# Editing a nanobody against a Flavobacteriaceae 5'-nucleotidase domain protein

The target was a 5'-nucleotidase C-terminal domain-containing protein from Flavobacteriaceae; the sequence may represent a single domain of it.

Target sequence: MTKIKRNLSLNIKQFVLSVTLSVFLFSCSEKPWHLQQVEGEFVAIDSTLTAIDSLEGFVEPYRNRINTVLDSSLAMAPRSLLLDDDPLNTSLGNYMADMFYRRAQPIFKSRTGKNIDMVLLNHGGIRSIVSEGRVSRRTAYQLMPFENQMVVAELDGTAMRELLTYLSEDVRAHPIANAQIVFDKNKKPLSFIVNGTPLEDNRTYYVGTSDYLLSGGDRMDFFKKALSVTELDYLLRNAIIDDFMAHDSIVSAVDDRIIKK

Starting nanobody: QVQLQESGGGLEQPGGSLRLSCATSGVNVKFTEVGWYRQAPGKQRELVATFLGEDITVYADFVEGRFTISRDNAKNTVYLQMNGLRPEDTAVYYCHAATARQGDDTAYHYWGQGTQVTVSS

Here is the predicted structure of the unmutated complex.
């Protein structure tokens, strides 16, 4: 068996905190040594990164202002949305994929005249849960700290079969929308319905996903076989924020989009 | 490859105005956390104003409404309109961008070379 542990370092210091000012003011690295155009300075950023006390006097005014902007309520979650409430699909995964569809479909339709047939995201791309209560921009930054964009990949039937095989073999509940998968007791596919019809091997499908996955992230190599790609010029995190602002309540649940008989 | 190039600095009188520009490549200013910092001689670099993604702007308290950050997404350029300049605004002004990519879970910080703003006393 493979030893896992190297290229997928989930070190908390490697997560990205979206509030650049707080990270800059609390960073261990001194800014003066990078006064000119440089390639990049690596700083581990995550949602749990805390201030370095040695900068507290300078940092406090900026932190408070940023916190006020980020913590303003955009909507209510009447129940927590979780990543582990079912082994096959989760309330938070289902929300994320359904939100993706709601925000991306009108844009894709307007630009191409076509519909998104399904959405696939990766479980590991969601970096926190949504707690019951107010949701805010901070909630969206904690969920998706990355600058990943929404894309739509055109996949043929072979790539769609590889997608199905990937989902049958991976233990994580990857978010999907506008599709239904039924597995047998051994997690072998019994059916795959996409946009209301069984998968047809001799047509193509428009699959909404992230630019990270499109490039083969999370070993979703079937996306690299896309026949065409439409970039939506729309950040996944911004879509979450827009969806929060468009609704009074953020509601989702585990359902039957992926089941095992 | 990310590049940030500032322009528009110069010498100004108290109460005067300047407009700084930051031409960018390798980032998309519509989505990227991009903004302006400054550093006076002998002082630490400090935030002036920044975008946090698409819809949030943050200003340091000392700006007191005198400066406005803006961007032109088609030109991939960020601006700082500086009005009501004071001698204490004298500093090198740096364009800054921060990006994050899934996979290696690392933030990258980029700085321009800076543009000098001098306000006579």

Numbering runs sequentially along each chain and follows no antibody scheme. All structures and binding effects described here were inferred by computation, and none was observed experimentally.

The site combined helices and loops, with aromatic patches among charged residues. At the start, binder K30, D55 and D105 formed salt bridges with target D233, R137 and R127, respectively, while binder F31 lay against target Q149, D233 and L235. Each trial edited the best design so far, called the template.

## Trial 1: L52I and Q102E

Binder L52, in CDR2, grazed target I66 and Y141, while Q102, in CDR3, rested on target F146 and Y212. Changing them to isoleucine and glutamate was predicted to be beneficial, and this design became the template.

In a shifted pose, I52 had no steady contact. E102 kept the aromatic packing and added hydrogen bonds to target N122 and N148. A carboxylate accepts such bonds well, which may explain the gain, though neither edit was tested alone.

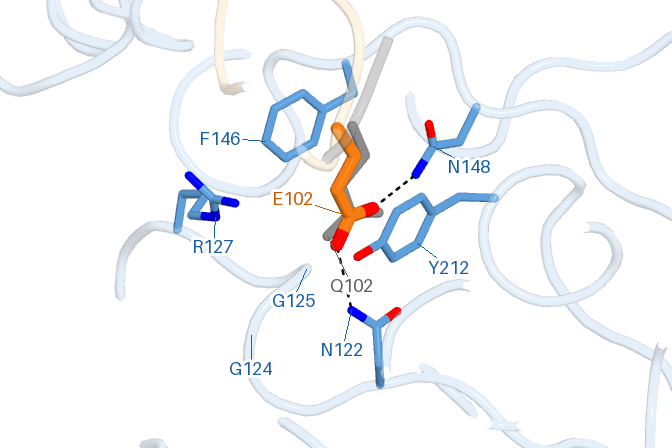
Q102E near target N122, F146, N148 and Y212, with the old side chain gray, the new one orange and target residues blue. Only one of the repeated predictions is pictured each time, with dashes for its possible hydrogen bonds; a bond that most other predictions lack is treated as absent in the text.

## Trial 2: A100L

Binder A100, in CDR3, touched target F15 and made a backbone hydrogen bond with target E147. Leucine here was computed to be favorable and was carried forward.

The pose moved, and L100 packed against target L8, P145 and F146. The larger side chain probably covered nonpolar surface beyond alanine's reach.

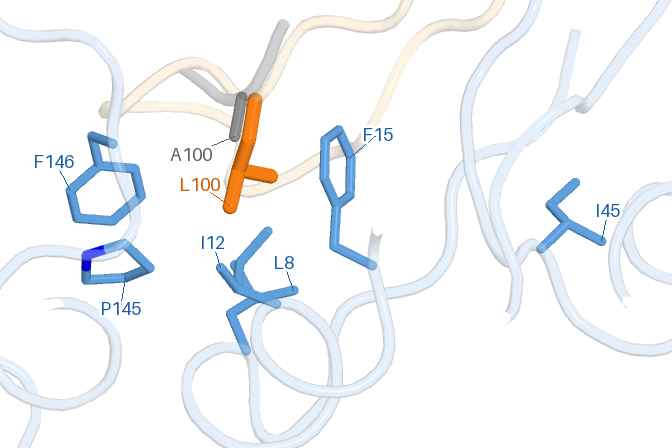
A100L with target L8, F15, P145 and F146.

## Trial 3: G53F and Y108I

Binder G53, in CDR2, only brushed target Y141, and Y108, in CDR3, had no steady partner. The double edit ranked about the same, so the template stayed.

F53 met target E56, I66, L70 and Y141, while I108 made no lasting contact. As the pose shifted, binder T32 gained a hydrogen bond to target E147, but binder K30 lost its salt bridge, E54 and V58 lost packing, and E102 approached the like-charged target D218. Gains and losses may have cancelled.

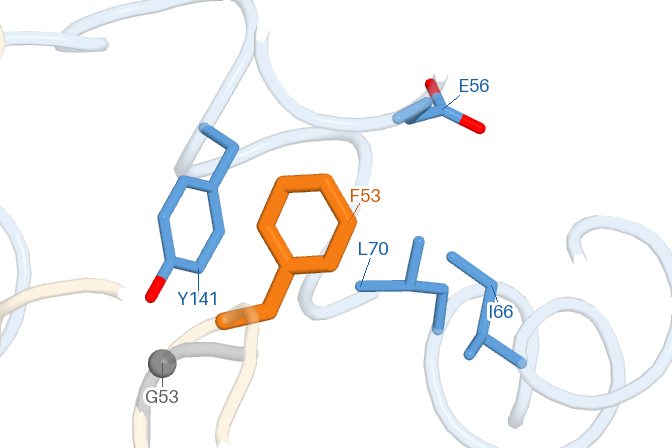
G53F with target E56, I66, L70 and Y141, the old binder laid onto the new pose.

## Trial 4: E102S and H109I

Binder E102 bonded to target N122 and N148, while H109, also in CDR3, barely reached target V38. With serine and isoleucine in their places, the design was expected to be a much weaker binder and was dropped.

S102 kept the aromatic contacts and the N148 bond but lost N122. I109 settled on target L17 and F42, and the shifted pose broke framework contacts from binder Y37 to target F58 and binder D61 to target Y62. Serine's short reach or the displacement could have been responsible.

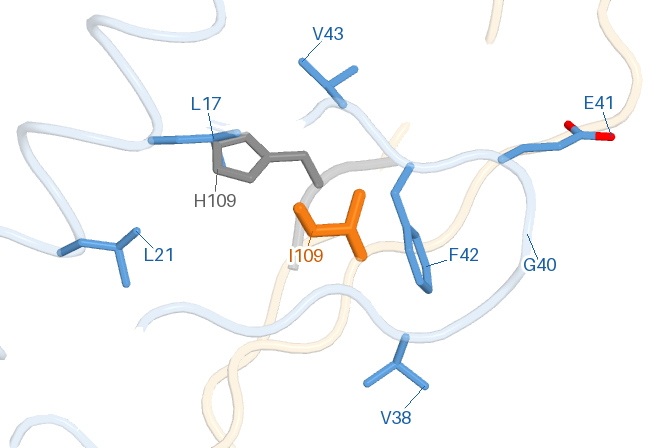
H109I with target L17, V38 and F42.

## Trial 5: E54D

Binder E54, in CDR2, lay against target N238. Shortening it to aspartate was predicted to be neutral, leaving the template unchanged.

D54 hydrogen-bonded to N238 in an adjusted pose. Either acid apparently suited this polar neighbor.

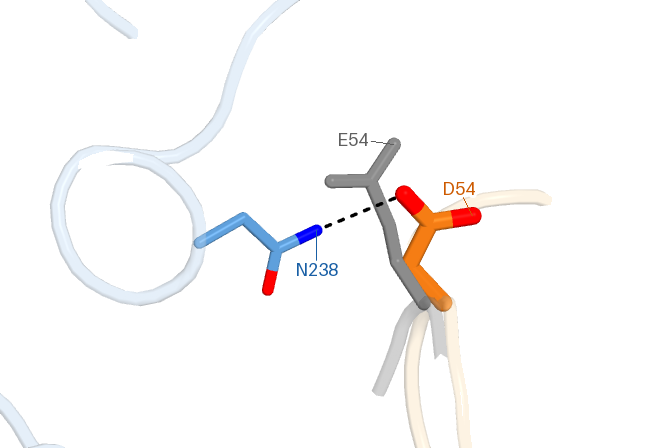
E54D beside target N238.

## Trial 6: V58L

Binder V58, in CDR2, sat on target Y62 and I66. The leucine variant ranked better and took over as the template.

L58 kept both partners and reached target V59. Extending across this hydrophobic patch seemingly outweighed the loss of binder A60's contact with Y62 as the pose moved.

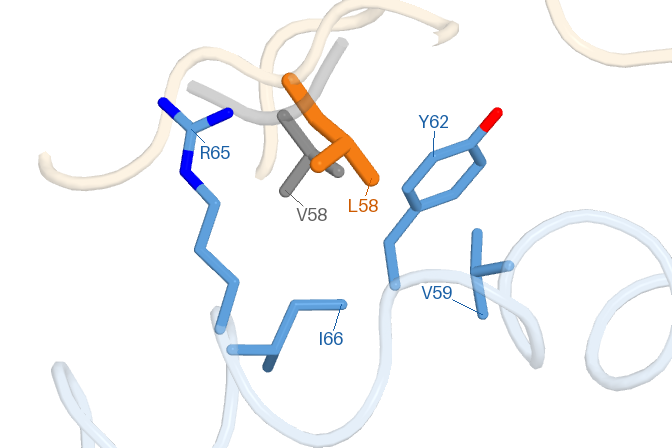
V58L with target V59, Y62 and I66.

## Trial 7: D55H and E102F

Binder D55, in CDR2, formed a salt bridge with target R137, and E102 bonded to target N122 and N148. Replacing both acids with rings was computed to be strongly unfavorable, and the template was kept.

No reliable pose emerged, so new contacts could not be read. Histidine lacks the negative charge that complements arginine, and phenylalanine cannot replace glutamate's hydrogen bonds; either loss might have mattered.

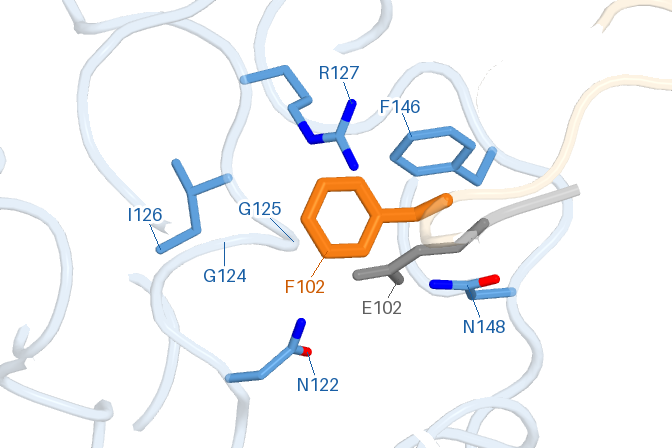
E102F near target N122, R127, F146 and N148, the variant laid onto the earlier design's pose.

## Trial 8: R101N and E102D

In CDR3, binder R101 skimmed target F146, next to E102 with its asparagine bonds and aromatic packing. Shortening both was predicted to be severely deleterious, and neither edit was kept.

The complex could not be placed with confidence. Aspartate preserved the charge, so reach may matter at 102, but losing R101 could equally have disturbed the loop.

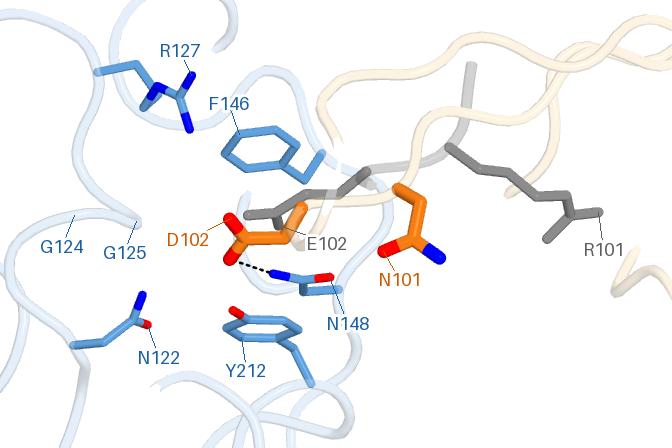
R101N and E102D with target N122, F146, N148 and Y212.

## Trial 9: T57R and T106V

Neither binder T57, in CDR2, nor T106, in CDR3, touched the target consistently. The arginine and valine variant ranked worse and was set aside.

R57 found no partner, and V106 only grazed target I45. In the altered pose, binder D55 lost packing on target R137 and binder L58 left target V59, probably costing more than the edits offered.

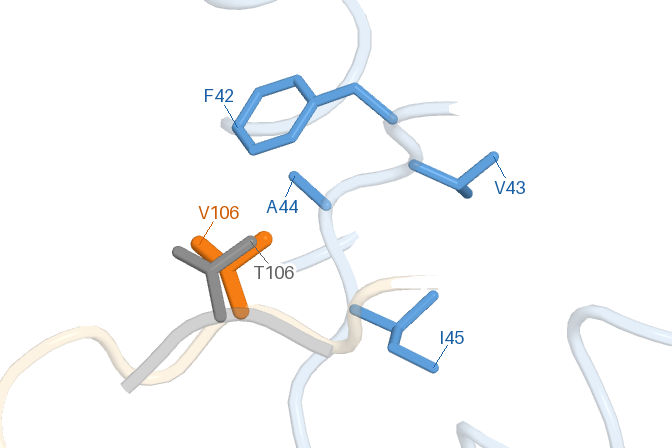
T106V with target F42, V43 and I45, the old binder laid onto the new pose.

## Trial 10: A98V

Binder A98, in CDR3, had no steady target contact. Valine was expected to give a stronger binder, and it joined the template.

V98 packed on target A51 and L55, plausibly filling a small nonpolar gap. The pose shifted: binder E33 gained a hydrogen bond to target Y141, and binder L47 and A60 met target V59 and Y62, respectively. Binder R45 lost packing on target F58, as did D55 on target R137.

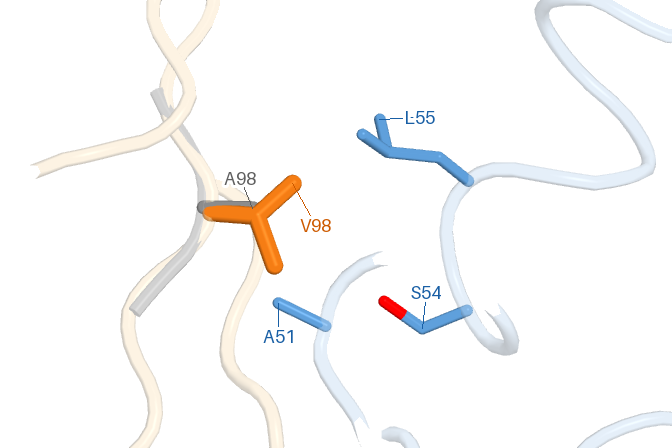
A98V with target A51, S54 and L55, the old binder laid onto the new pose.

## Trial 11: H96F and R101F

In CDR3, binder H96 lightly touched target L55, and R101 brushed target F146 and E147. Phenylalanine at both positions ranked far worse, so the template stood.

F96 had no steady partner, and F101 lay against E147, an acid poorly matched to a nonpolar ring. With the pose shift, binder Y108 met target F42 and binder H109 left target F58. These contacts did not fully explain so large a drop.

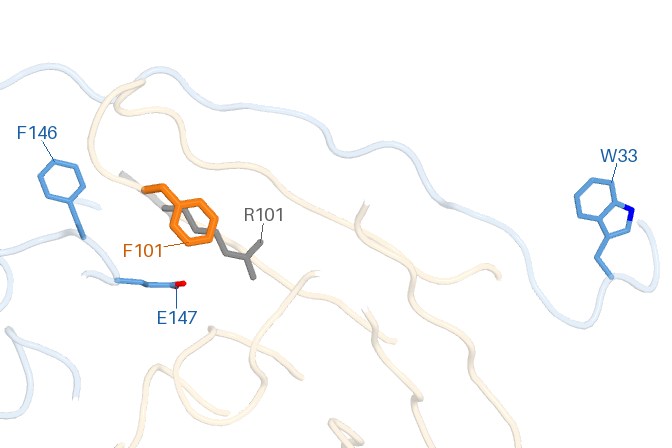
R101F with target W33, F146 and E147.

## Trial 12: A107R

Binder A107, in CDR3, made only glancing contact with target S54. Arginine was computed to be unfavorable and was not retained.

R107 packed on target I45 and formed a backbone hydrogen bond with it, while binder Y110 reached target F42. However, binder V98 lost target A51 and L55, and binder E33 lost target Y141. The long side chain seemed to favor a pose that sacrificed more useful contacts.

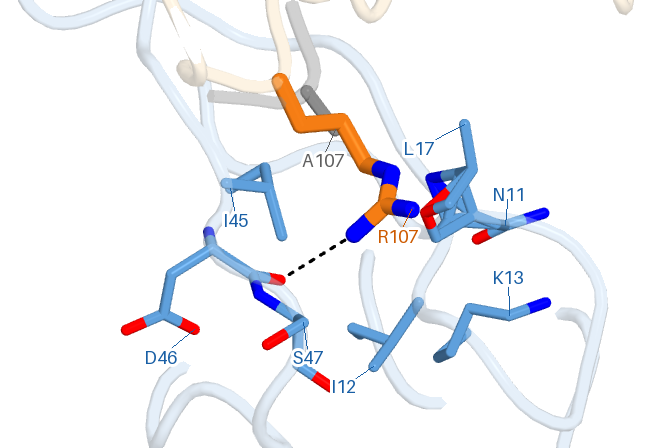
A107R with target I45, D46 and S47.

## Trial 13: N28Y

Binder N28, in CDR1, was just within reach of target Q149. Tyrosine was predicted to be neutral, and the template remained.

Y28 merely skimmed target Q149 and D233. In the shifted pose, binder K30 gained packing on target E147, Q149 and L235 but lost its bond to the D233 backbone, while binder F31 left Q149 and D233. The exchange appeared roughly even.

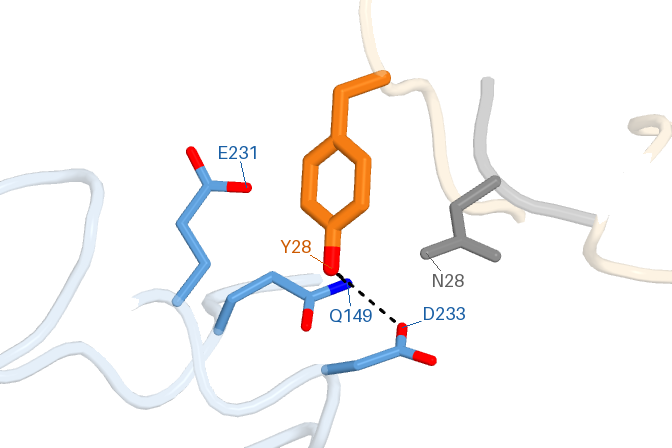
N28Y with target Q149, E231 and D233, the old binder laid onto the new pose.

## Trial 14: A107V

Binder A107 still sat at the fringe of target S54. The valine variant ranked level with the template and was not adopted.

V107 packed on target L49. Unlike arginine, this compact side chain apparently fitted without disruption, though its contact brought no evident gain.

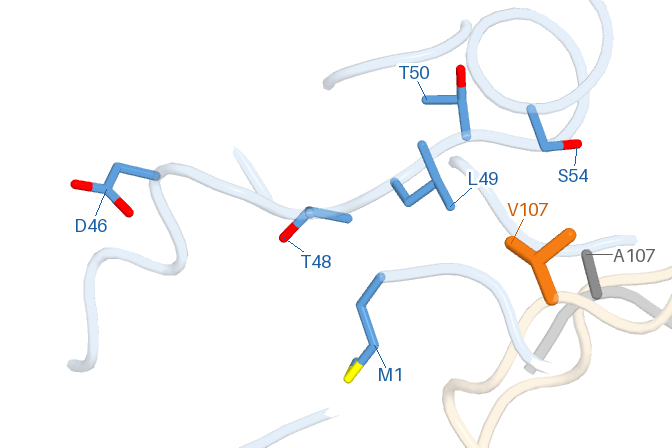
A107V with target L49, T50 and S54.

## The final design

The best design came from trial 10 and carried L52I, V58L, A98V, A100L and Q102E. It ranked far better than the start, with a confidently predicted interface.

Final nanobody: QVQLQESGGGLEQPGGSLRLSCATSGVNVKFTEVGWYRQAPGKQRELVATFIGEDITLYADFVEGRFTISRDNAKNTVYLQMNGLRPEDTAVYYCHAVTLREGDDTAYHYWGQGTQVTVSS

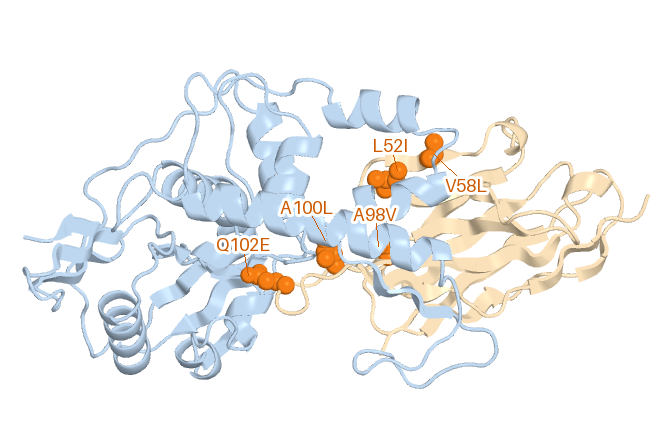
The final complex, with the target pale blue, the binder pale orange and side chains differing from the start as orange spheres.

## What this target wants

The predictions favored modest aliphatic enlargements facing nonpolar surface, each supported by a single edit: binder L58 on target V59, Y62 and I66; V98 on target A51 and L55; and L100 on target P145 and F146. Binder aromatics completed the modelled packing, with F31 near target L235 and framework Y37 and W111 on target F58.

Among polar contacts, the predictions favored glutamate at binder 102, bonding to target N122 and N148 while resting on F146 and Y212, despite nearby D218. Binder K30, D55 and D105 supplied complementary charges for target D233, R137 and R127, and either acid served at binder 54.

The computed results argued against arginine at binder 107 and for caution in replacing D55, R101 or E102, although those three were only ever changed in paired edits. Added bulk at binder 28 or 53 brought no predicted gain, and new contacts were generally a poor bargain when they displaced established ones.